User: The target is a thioredoxin family protein from Actinomycetota: MKAAQESVRAQVAKRSGKPALIFVGRKRSGPSRRMESLVAWVKVTQKKSLRVVDVDADTNPALVQKLGISMVPALVLVKNRRVLGRLEGRATGRQIDDLIRPHL

The starting binder is an antibody Fv: VH: QVQLQQSGPELVKPGASVKISCKASGYRFIHYEINWVKQRPGQGLEWIGRILTFNGKTNYSEKFKGKATLTADKSSSTAYMHLSSLTSVDSAVYFCARGSEFYDDEDIFDYWGQGTSVTVSS VL: DILLTQSPAILSVSPGERVSLSCRASQSVDNYLHWYQQRTNGSPRPLIKYATQSMSGIPSRFSGSGSGTDFTLNINSVESEDIADYFCQQTYDYDVTFGAGTKLELK

Modelled complex:
Amino acid sequence: MKAAQESVRAQVAKRSGKPALIFVGRKRSGPSRRMESLVAWVKVTQKKSLRVVDVDADTNPALVQKLGISMVPALVLVKNRRVLGRLEGRATGRQIDDLIRPHL
Amino acid sequence: QVQLQQSGPELVKPGASVKISCKASGYRFIHYEINWVKQRPGQGLEWIGRILTFNGKTNYSEKFKGKATLTADKSSSTAYMHLSSLTSVDSAVYFCARGSEFYDDEDIFDYWGQGTSVTVSS
Amino acid sequence: DILLTQSPAILSVSPGERVSLSCRASQSVDNYLHWYQQRTNGSPRPLIKYATQSMSGIPSRFSGSGSGTDFTLNINSVESEDIADYFCQQTYDYDVTFGAGTKLELK
């Protein structure tokens, strides 16, 4: 048996010296599908400066509530357990860049 | 100028497989997704799925899971669709189409290939 | 899947007439509704994105309206080059779907 993957909660809480971009989405959602592509692009292009954590809203309701998310898809930028910013709803690439760039 | 050039017509027997190519030029291939669409006479257009060219991630229509497999080769700027276990209902024209640049947050398919005819003969 | 119903299936008009092509969705797609033109033996090309926004280079006689479930493509003054099939597409849902199309003919 392979070791179990680190839980989503543990990934969010992880200390690494980098901010974490938390993407909260829902399976089989059109808006989430588009955001998946944007977030995947950010993950590749900002790999050295940013962690990306994917959260399924339906299987992680307690974490969604703790993060204060009212609309999915959503992005929450955190570092050392502090929220640096957020975007709720379907976001543009420019909005995502404006969220993350000040903290890279 | 943006162009998507697809491979030529395929005439195949039931049970066979085909692999259709879609070669992109005139833009930065890894900045845009590639979508695939099926068109049968009188049936309109059906979305098959899309591939993110920079990392190979795919999303498929439920109807085409198990039927279609999408891949991309960044070095040749070419997307591929493999269709397996062909039957008469798979006879159609297949298009590749470019989605918008990833940062544009648009869902429109702005440029389309010329189409590839696949005919499954009994 | 979200069903898109286009009407009429075939529309015959004289040059210069104003035409309206209907697309109705089985559930709300907000403004994630797009219009494409496909000429005989050609590939689709986009005309209108997000229900109302004209694509670059598209003649001003084309316009779109609607939101939610009821959408319309208008051609202010039909020209012979407009003879084509017209399809609506929704991208609201995970599974992208298209209408069956309206064939535009000149009398």
């Amino acid at each position: 048996m392979k070791a179990a993957q680190e839980s989503v909660r543990a990934q969010v809480a992880k200390r690494s010296g980098k901010p974490a971009l938390i993407f909260v989405g829902r399976k089989r959602s059109g808006p989430s599908r588009r955001m998946e592509s944007l977030v995947a692009w950010v993950k590749v292009t900002q790999k050295k400066s940013l962690r990306v954590v994917d959260v399924d809203a339906d299987t992680n309701p307690a974490l969604v509530q703790k993060l204060g998310i009212s609309m999915v898809p959503a992005l929450v930028l955190v570092k050392n357990r502090r929220v640096l910013g957020r975007l709720e709803g379907r976001a543009t690439g420019r909005q995502i860049d404006d969220l993350i760039r000040p903290h890279l | 100028q943006v162009q998507l050039q697809q491979s030529g017509p395929e005439l195949v027997k039931p049970g066979a497989s085909v692999k259709i190519s879609c070669k992109a030029s005139g833009y930065r291939f890894i900045h845009y997704e590639i979508n695939w669409v099926k068109q049968r006479p009188g049936q309109g257009l059906e979305w098959i799925g899309r591939i993110l060219t920079f990392n190979g991630k795919t999303n498929y229509s439920e109807k085409f899971k198990g039927k279609a497999t999408l891949t991309a080769d960044k070095s040749s700027s070419t997307a591929y669709m493999h269709l397996s276990s062909l039957t008469s209902v798979d006879s159609a024209v297949y298009f590749c189409a470019r989605g918008s640049e990833f940062y544009d947050d648009e869902d429109i398919f702005d440029y389309w290939g010329q189409g590839t005819s696949v005919t499954v003969s009994s | 899947d979200i069903l898109l119903t286009q009407s009429p299936a075939i529309l015959s008009v004289s040059p210069g007439e104003r035409v309206s092509l209907s697309c109705r969705a089985s559930q709300s797609v907000d403004n994630y509704l797009h219009w494409y033109q496909q000429r005989t033996n050609g590939s689709p090309r986009p005309l209108i994105k997000y229900a109302t926004q004209s694509m670059s280079g598209i003649p001003s006689r084309f316009s779109g309206s609607g939101s939610g479930t009821d959408f319309t493509l208008n051609i202010n003054s039909v020209e012979s080059e407009d003879i084509a099939d017209y399809f609506c597409q929704q991208t609201y849902d995970y599974d992208v779907t298209f209408g069956a199309g309206t064939k535009l003919e000149l009398k």

Where do they meet?

Model: The site combines a helical stretch containing R33, R34, S37, L38 and W41, the preceding loop at R28, and a second patch from R90 to D97. It offers several arginines alongside hydrophobic surface. All structures and outcomes here are computed, not measured.

H: and L: mark the binder's heavy and light chains, each numbered sequentially; target residues have no prefix. Each step is compared with the parent sequence, the best design so far.

User: Does L:Y92L undermine what the parent sequence does well?

Model: No, it is predicted to keep pace. Tyrosine and leucine both just graze G30 and P31 from CDR-L3, so the aromatic ring seems to add little. The parent sequence stays.

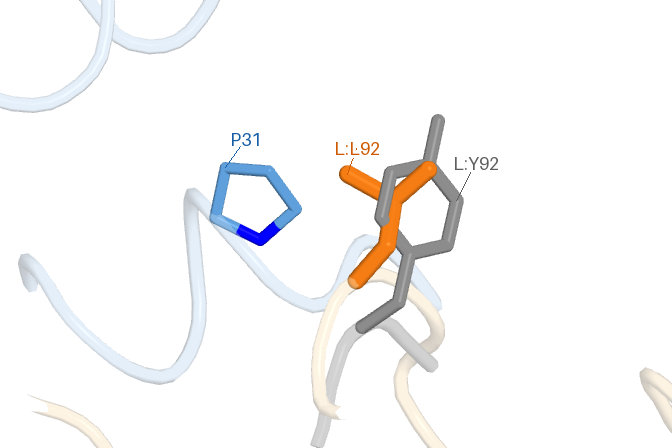
L:Y92L near P31, with the old side chain gray, the new one orange and the target blue. In every panel, a dashed line is a polar contact in that particular model; the text follows the consensus of the predictions, so the two can differ.

User: What's the binding verdict on L:Y32H?

Model: Indifferent: no real predicted change. The CDR-L1 tyrosine rests against R90, while the smaller histidine hardly reaches it. That contact appears dispensable, and the substitution is not kept.

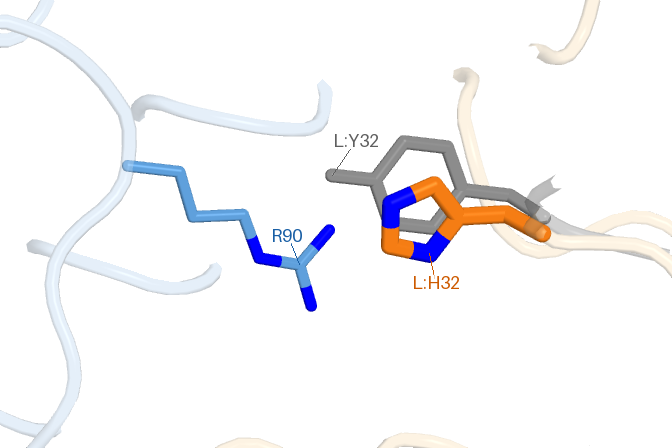
L:Y32H beside R90.

User: Does H:L52R/L:Y32V/L:V96S strengthen the binder's hold?

Model: No, modelled binding stays roughly where it was. In CDR-H2, arginine keeps leucine's contact with S37, adds a hydrogen bond to it and reaches A40. The light-chain substitutions give up contact with R90 and a faint touch on R33. Gains and losses may cancel, and none of the three is carried forward.

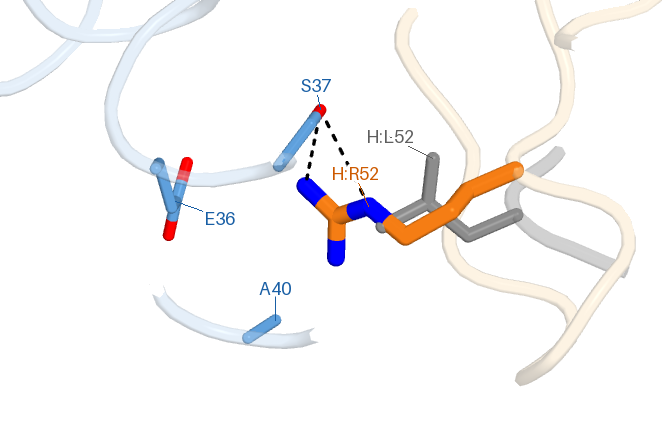
H:L52R near E36, S37 and A40.

User: So if I introduce L:Y94E, does binding go down?

Model: Yes, it is predicted to drop sharply. This CDR-L3 tyrosine lies against R28, S29 and R33 and hydrogen-bonds to R33 through a backbone contact. Glutamate might seem suited to those arginines, but the variant yields no reliable model of the complex. Losing the ring's broad contact is one possible cause. Tyrosine stays.

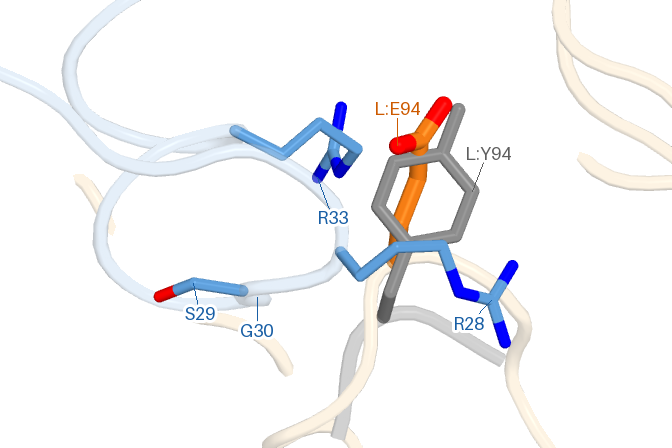
L:Y94E with R28, S29, G30 and R33.

User: How does H:F102I/H:D105N/L:Y92H compare with the parent sequence in affinity?

Model: It outperforms it in the predictions and becomes the parent sequence. In CDR-H3, H:I102 keeps phenylalanine's contacts with S37 and W41 and adds L38. H:N105 trades aspartate's salt bridge to R90 for contact with L38 and backbone-mediated hydrogen bonds with R90 and A91. Nearby, H:Y103 gains hydrogen bonds to D97 and the R94 backbone, while L:H92 still only brushes G30 and P31. The heavy-chain loop seems better seated, though no single substitution can take the credit.

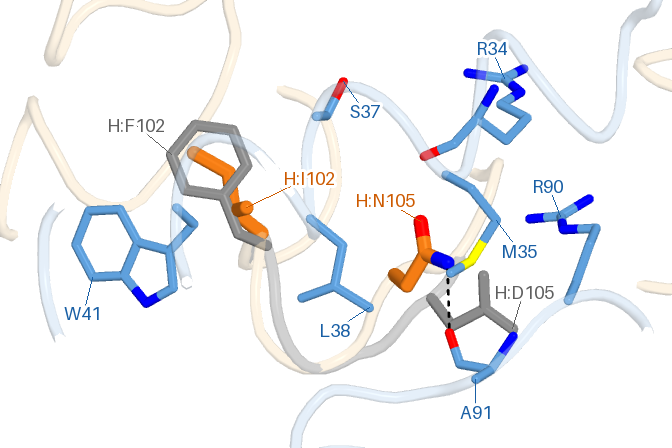
H:D105N and H:F102I among S37, L38, W41, R90 and A91.

User: True or false: L:V96P makes it a weaker binder.

Model: False; predicted binding barely shifts. Valine in CDR-L3 only skims R33 and R34, and proline makes no lasting contact. R33 loses its hydrogen bond with L:Y94 but gains a salt bridge with H:E33, which may compensate. Valine stays.

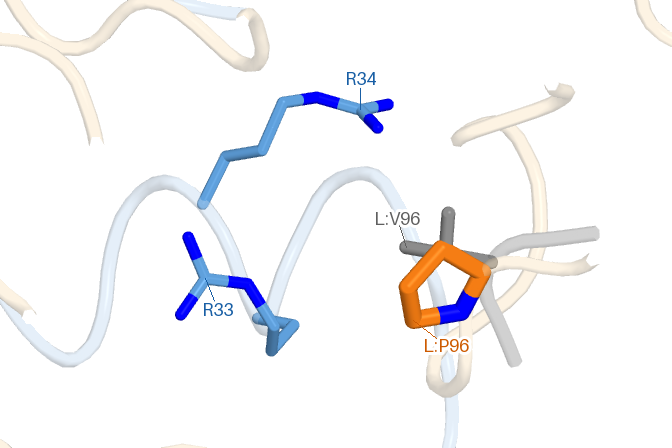
L:V96P near R33 and R34.

User: Does H:N105D/H:D107Q/L:H92L undermine the parent sequence?

Model: Yes, it is predicted to weaken binding and is dropped. H:D105 regains the R90 salt bridge but loses L38 and A91. In the same loop, neutral H:Q107 still touches R34 but forfeits the salt bridges to R34 and R90. H:Y103 shifts from G93 and R94 toward L38, W41 and V42. L:L92 gains a backbone hydrogen bond with R34, apparently too little to offset the CDR-H3 changes, whose individual costs are unknown.

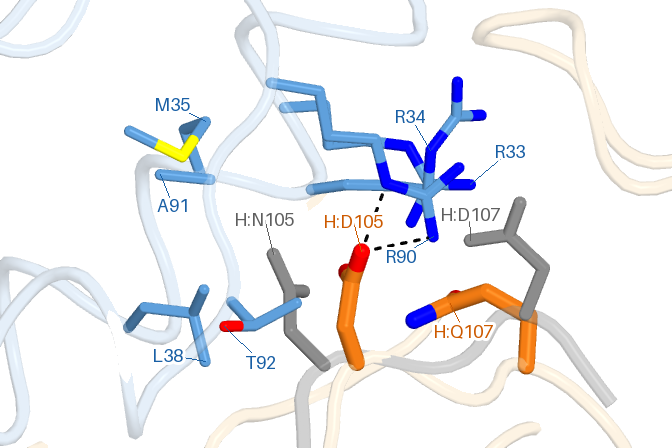
H:N105D and H:D107Q near R34, L38, R90 and A91.

User: What's the verdict on L:Y94E in the current parent sequence?

Model: Indifferent: no real change in predicted binding. Glutamate still lies against R33, with a salt bridge replacing tyrosine's hydrogen bond. It is not kept, but the contrast with its earlier result matters: a substitution's effect depends on its background. Perhaps the revised CDR-H3 makes the complex less reliant on this tyrosine.

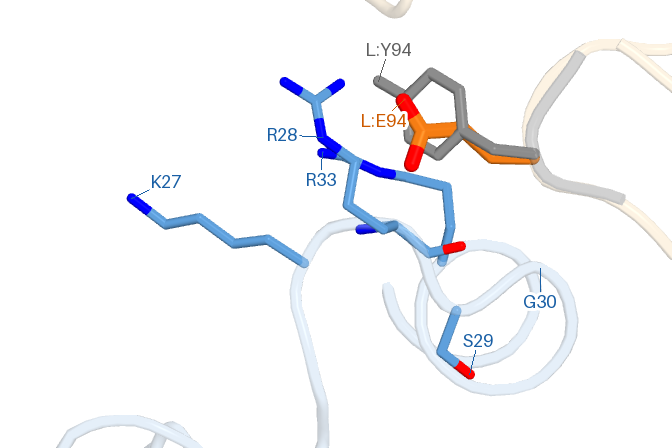
L:Y94E with R28, S29 and R33.

User: Does L:Y32E strengthen the hold?

Model: No, predicted binding is about level. Glutamate replaces the ring's contact with R90 by salt bridges to R34 and R90. Exposed ion pairs often gain little once the cost of shedding water is paid, which may apply here. The parent sequence stands.

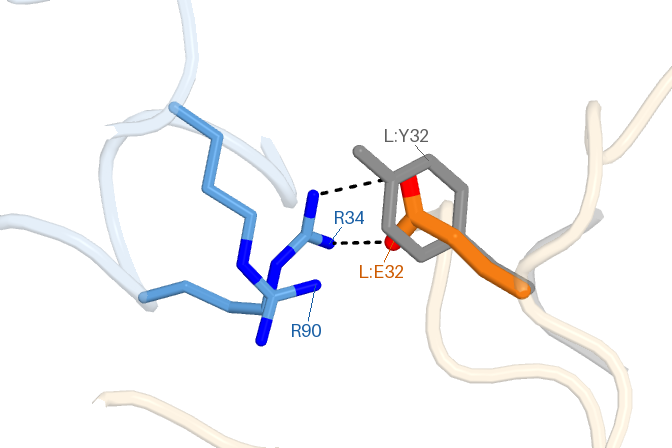
L:Y32E with R34 and R90.

User: If I introduce L:V96L, does binding go down?

Model: No, it is expected to hold steady. The longer leucine just grazes R33, where valine grazes R33 and R34. The position seems peripheral, and valine remains.

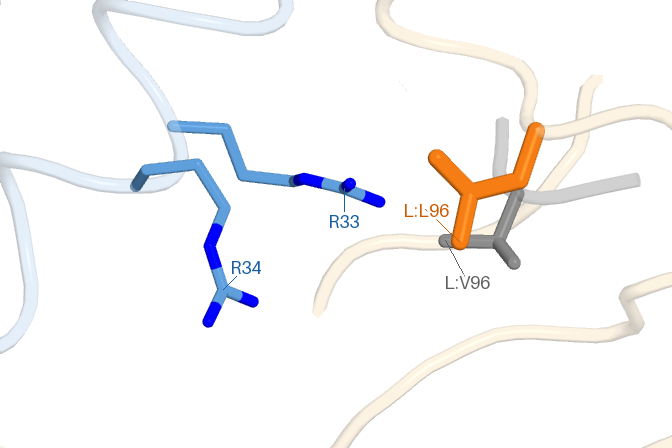
L:V96L beside R33 and R34.

User: How does H:F54M/H:N105F/H:D107S compare in affinity?

Model: It falls far short in the predictions and is discarded. The substitutions remove the CDR-H2 ring covering A40, W41 and V44, the amide at a position hydrogen-bonded to R90 and A91, and the charge paired with R34 and R90. No dependable bound structure emerges, so the new contacts are unknown and the blame cannot be divided.

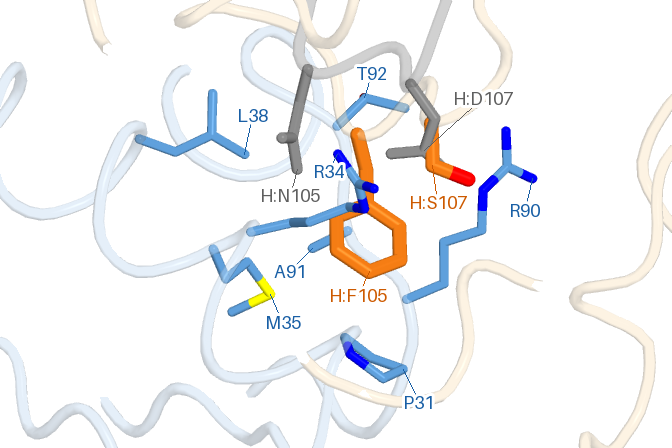
H:N105F and H:D107S near R34, L38, R90 and A91.

User: True or false: L:Y32R weakens binding.

Model: False; the prediction hardly moves. Arginine lies against R90 as tyrosine does, despite bringing like charges together. With either charge tolerated, this position seems to contribute little. Tyrosine is retained.

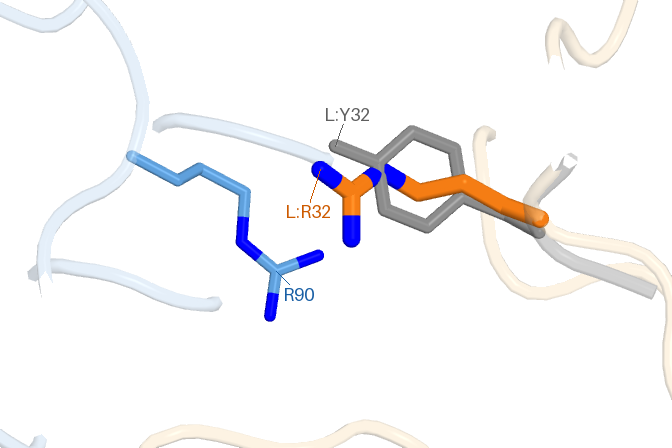
L:Y32R beside R90.

User: Does H:L52Y undermine the parent sequence?

Model: Yes, predicted binding weakens, so leucine stays. Both side chains touch S37, but with tyrosine, R33 loses its contact with H:W47 and its hydrogen bond with L:Y94. Those losses also occur harmlessly with L:V96P, so they are not a full explanation. A rigid ring may fit here less easily than leucine or the flexible arginine tried earlier.

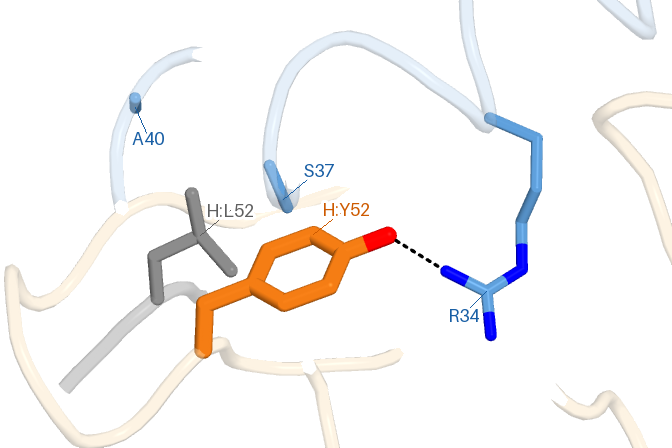
H:L52Y near R34, S37 and A40.

User: What's the binding verdict on H:H31Y?

Model: Indifferent, by the predictions. Either ring rests against W41 from CDR-H1. The salt bridge between H:D107 and R90 disappears without an evident penalty, suggesting that it is not essential. Histidine stays.

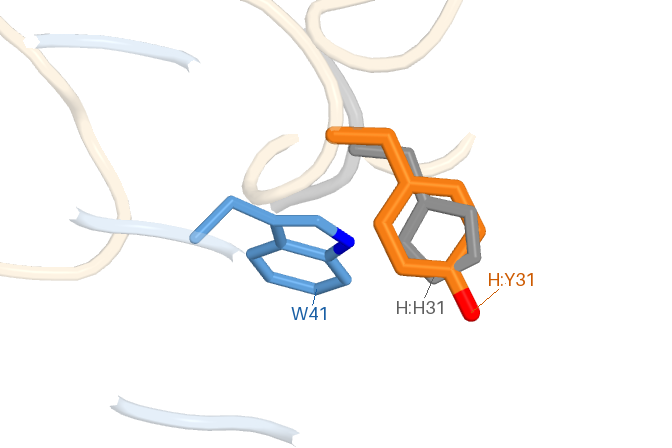
H:H31Y against W41.

User: Does H:G99L strengthen the hold?

Model: Yes, it strengthens predicted binding and joins the parent sequence. Neither glycine nor leucine makes steady contact with the target here, so the contacts don't explain the gain. Replacing flexible glycine at the base of CDR-H3 may help the loop hold its shape.

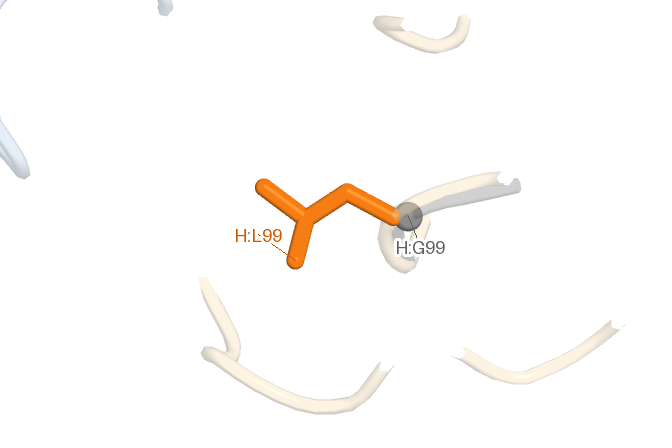
H:G99L, with no target residue close enough to be drawn.

User: And if I introduce L:Y94D, does binding go down?

Model: No, it is predicted to go up, and the substitution is kept. Aspartate preserves the contacts with R28 and R33, and a backbone-to-backbone hydrogen bond with R28 replaces the bond with R33. Elsewhere, H:E33 forms a salt bridge with R33 and H:L99 reaches R34, although H:F54 loses V44. The short side chain may let the loop settle differently. Charge alone is an unlikely explanation, since glutamate gives no gain in either earlier background.

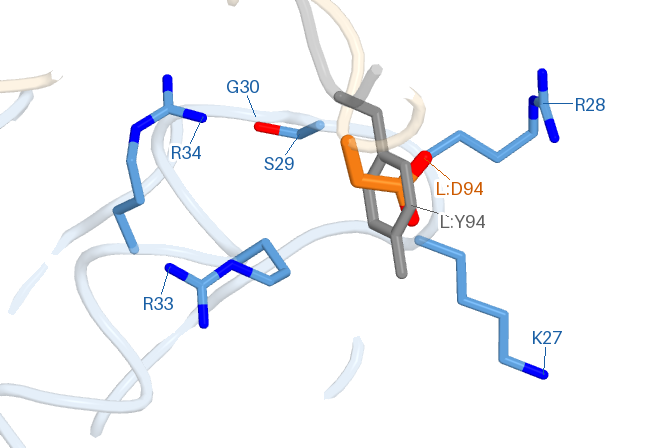
L:Y94D with R28, R33 and R34.

User: Which design is best overall?

Model: The one carrying H:G99L/H:F102I/H:D105N/L:Y92H/L:Y94D, which is predicted to bind far better than the start and has a confidently modelled interface: VH: QVQLQQSGPELVKPGASVKISCKASGYRFIHYEINWVKQRPGQGLEWIGRILTFNGKTNYSEKFKGKATLTADKSSSTAYMHLSSLTSVDSAVYFCARLSEIYDNEDIFDYWGQGTSVTVSS VL: DILLTQSPAILSVSPGERVSLSCRASQSVDNYLHWYQQRTNGSPRPLIKYATQSMSGIPSRFSGSGSGTDFTLNINSVESEDIADYFCQQTHDDDVTFGAGTKLELK

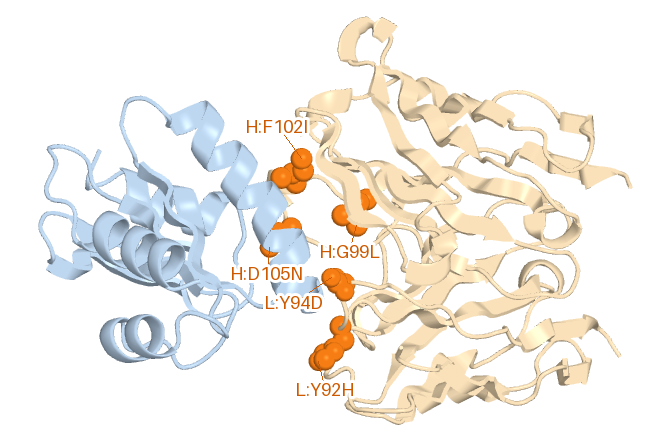
The final complex, with the target pale blue, the binder pale orange and side chains that differ from the start as orange spheres.

User: What does this target want from a binder?

Model: The predictions favor hydrophobic cover along the helix: H:L52 at S37, H:I102 at S37 and L38, H:F54 at A40 and W41, and a ring at H:31 against W41. At the second patch they favor hydrogen bonds, from neutral H:N105 to R90 and A91, and from H:Y103 to G93, R94 and D97.

The final model pairs acidic H:E33 with R33 and H:D107 with R34, while L:D94 and L:H92 meet the backbone at R28 and G30. Leucine is favored over glycine at H:99, possibly for loop support. Support for H:I102, H:N105 and L:H92 comes only as a group.

The predictions argue against tyrosine at H:52 and against replacing H:N105 and H:D107 together, although both such variants include a third substitution. They also warn against assuming that any acid near an arginine helps: glutamate at L:94 is neutral or very harmful depending on background, and neither L:32 nor L:96 rewards any substitution tried.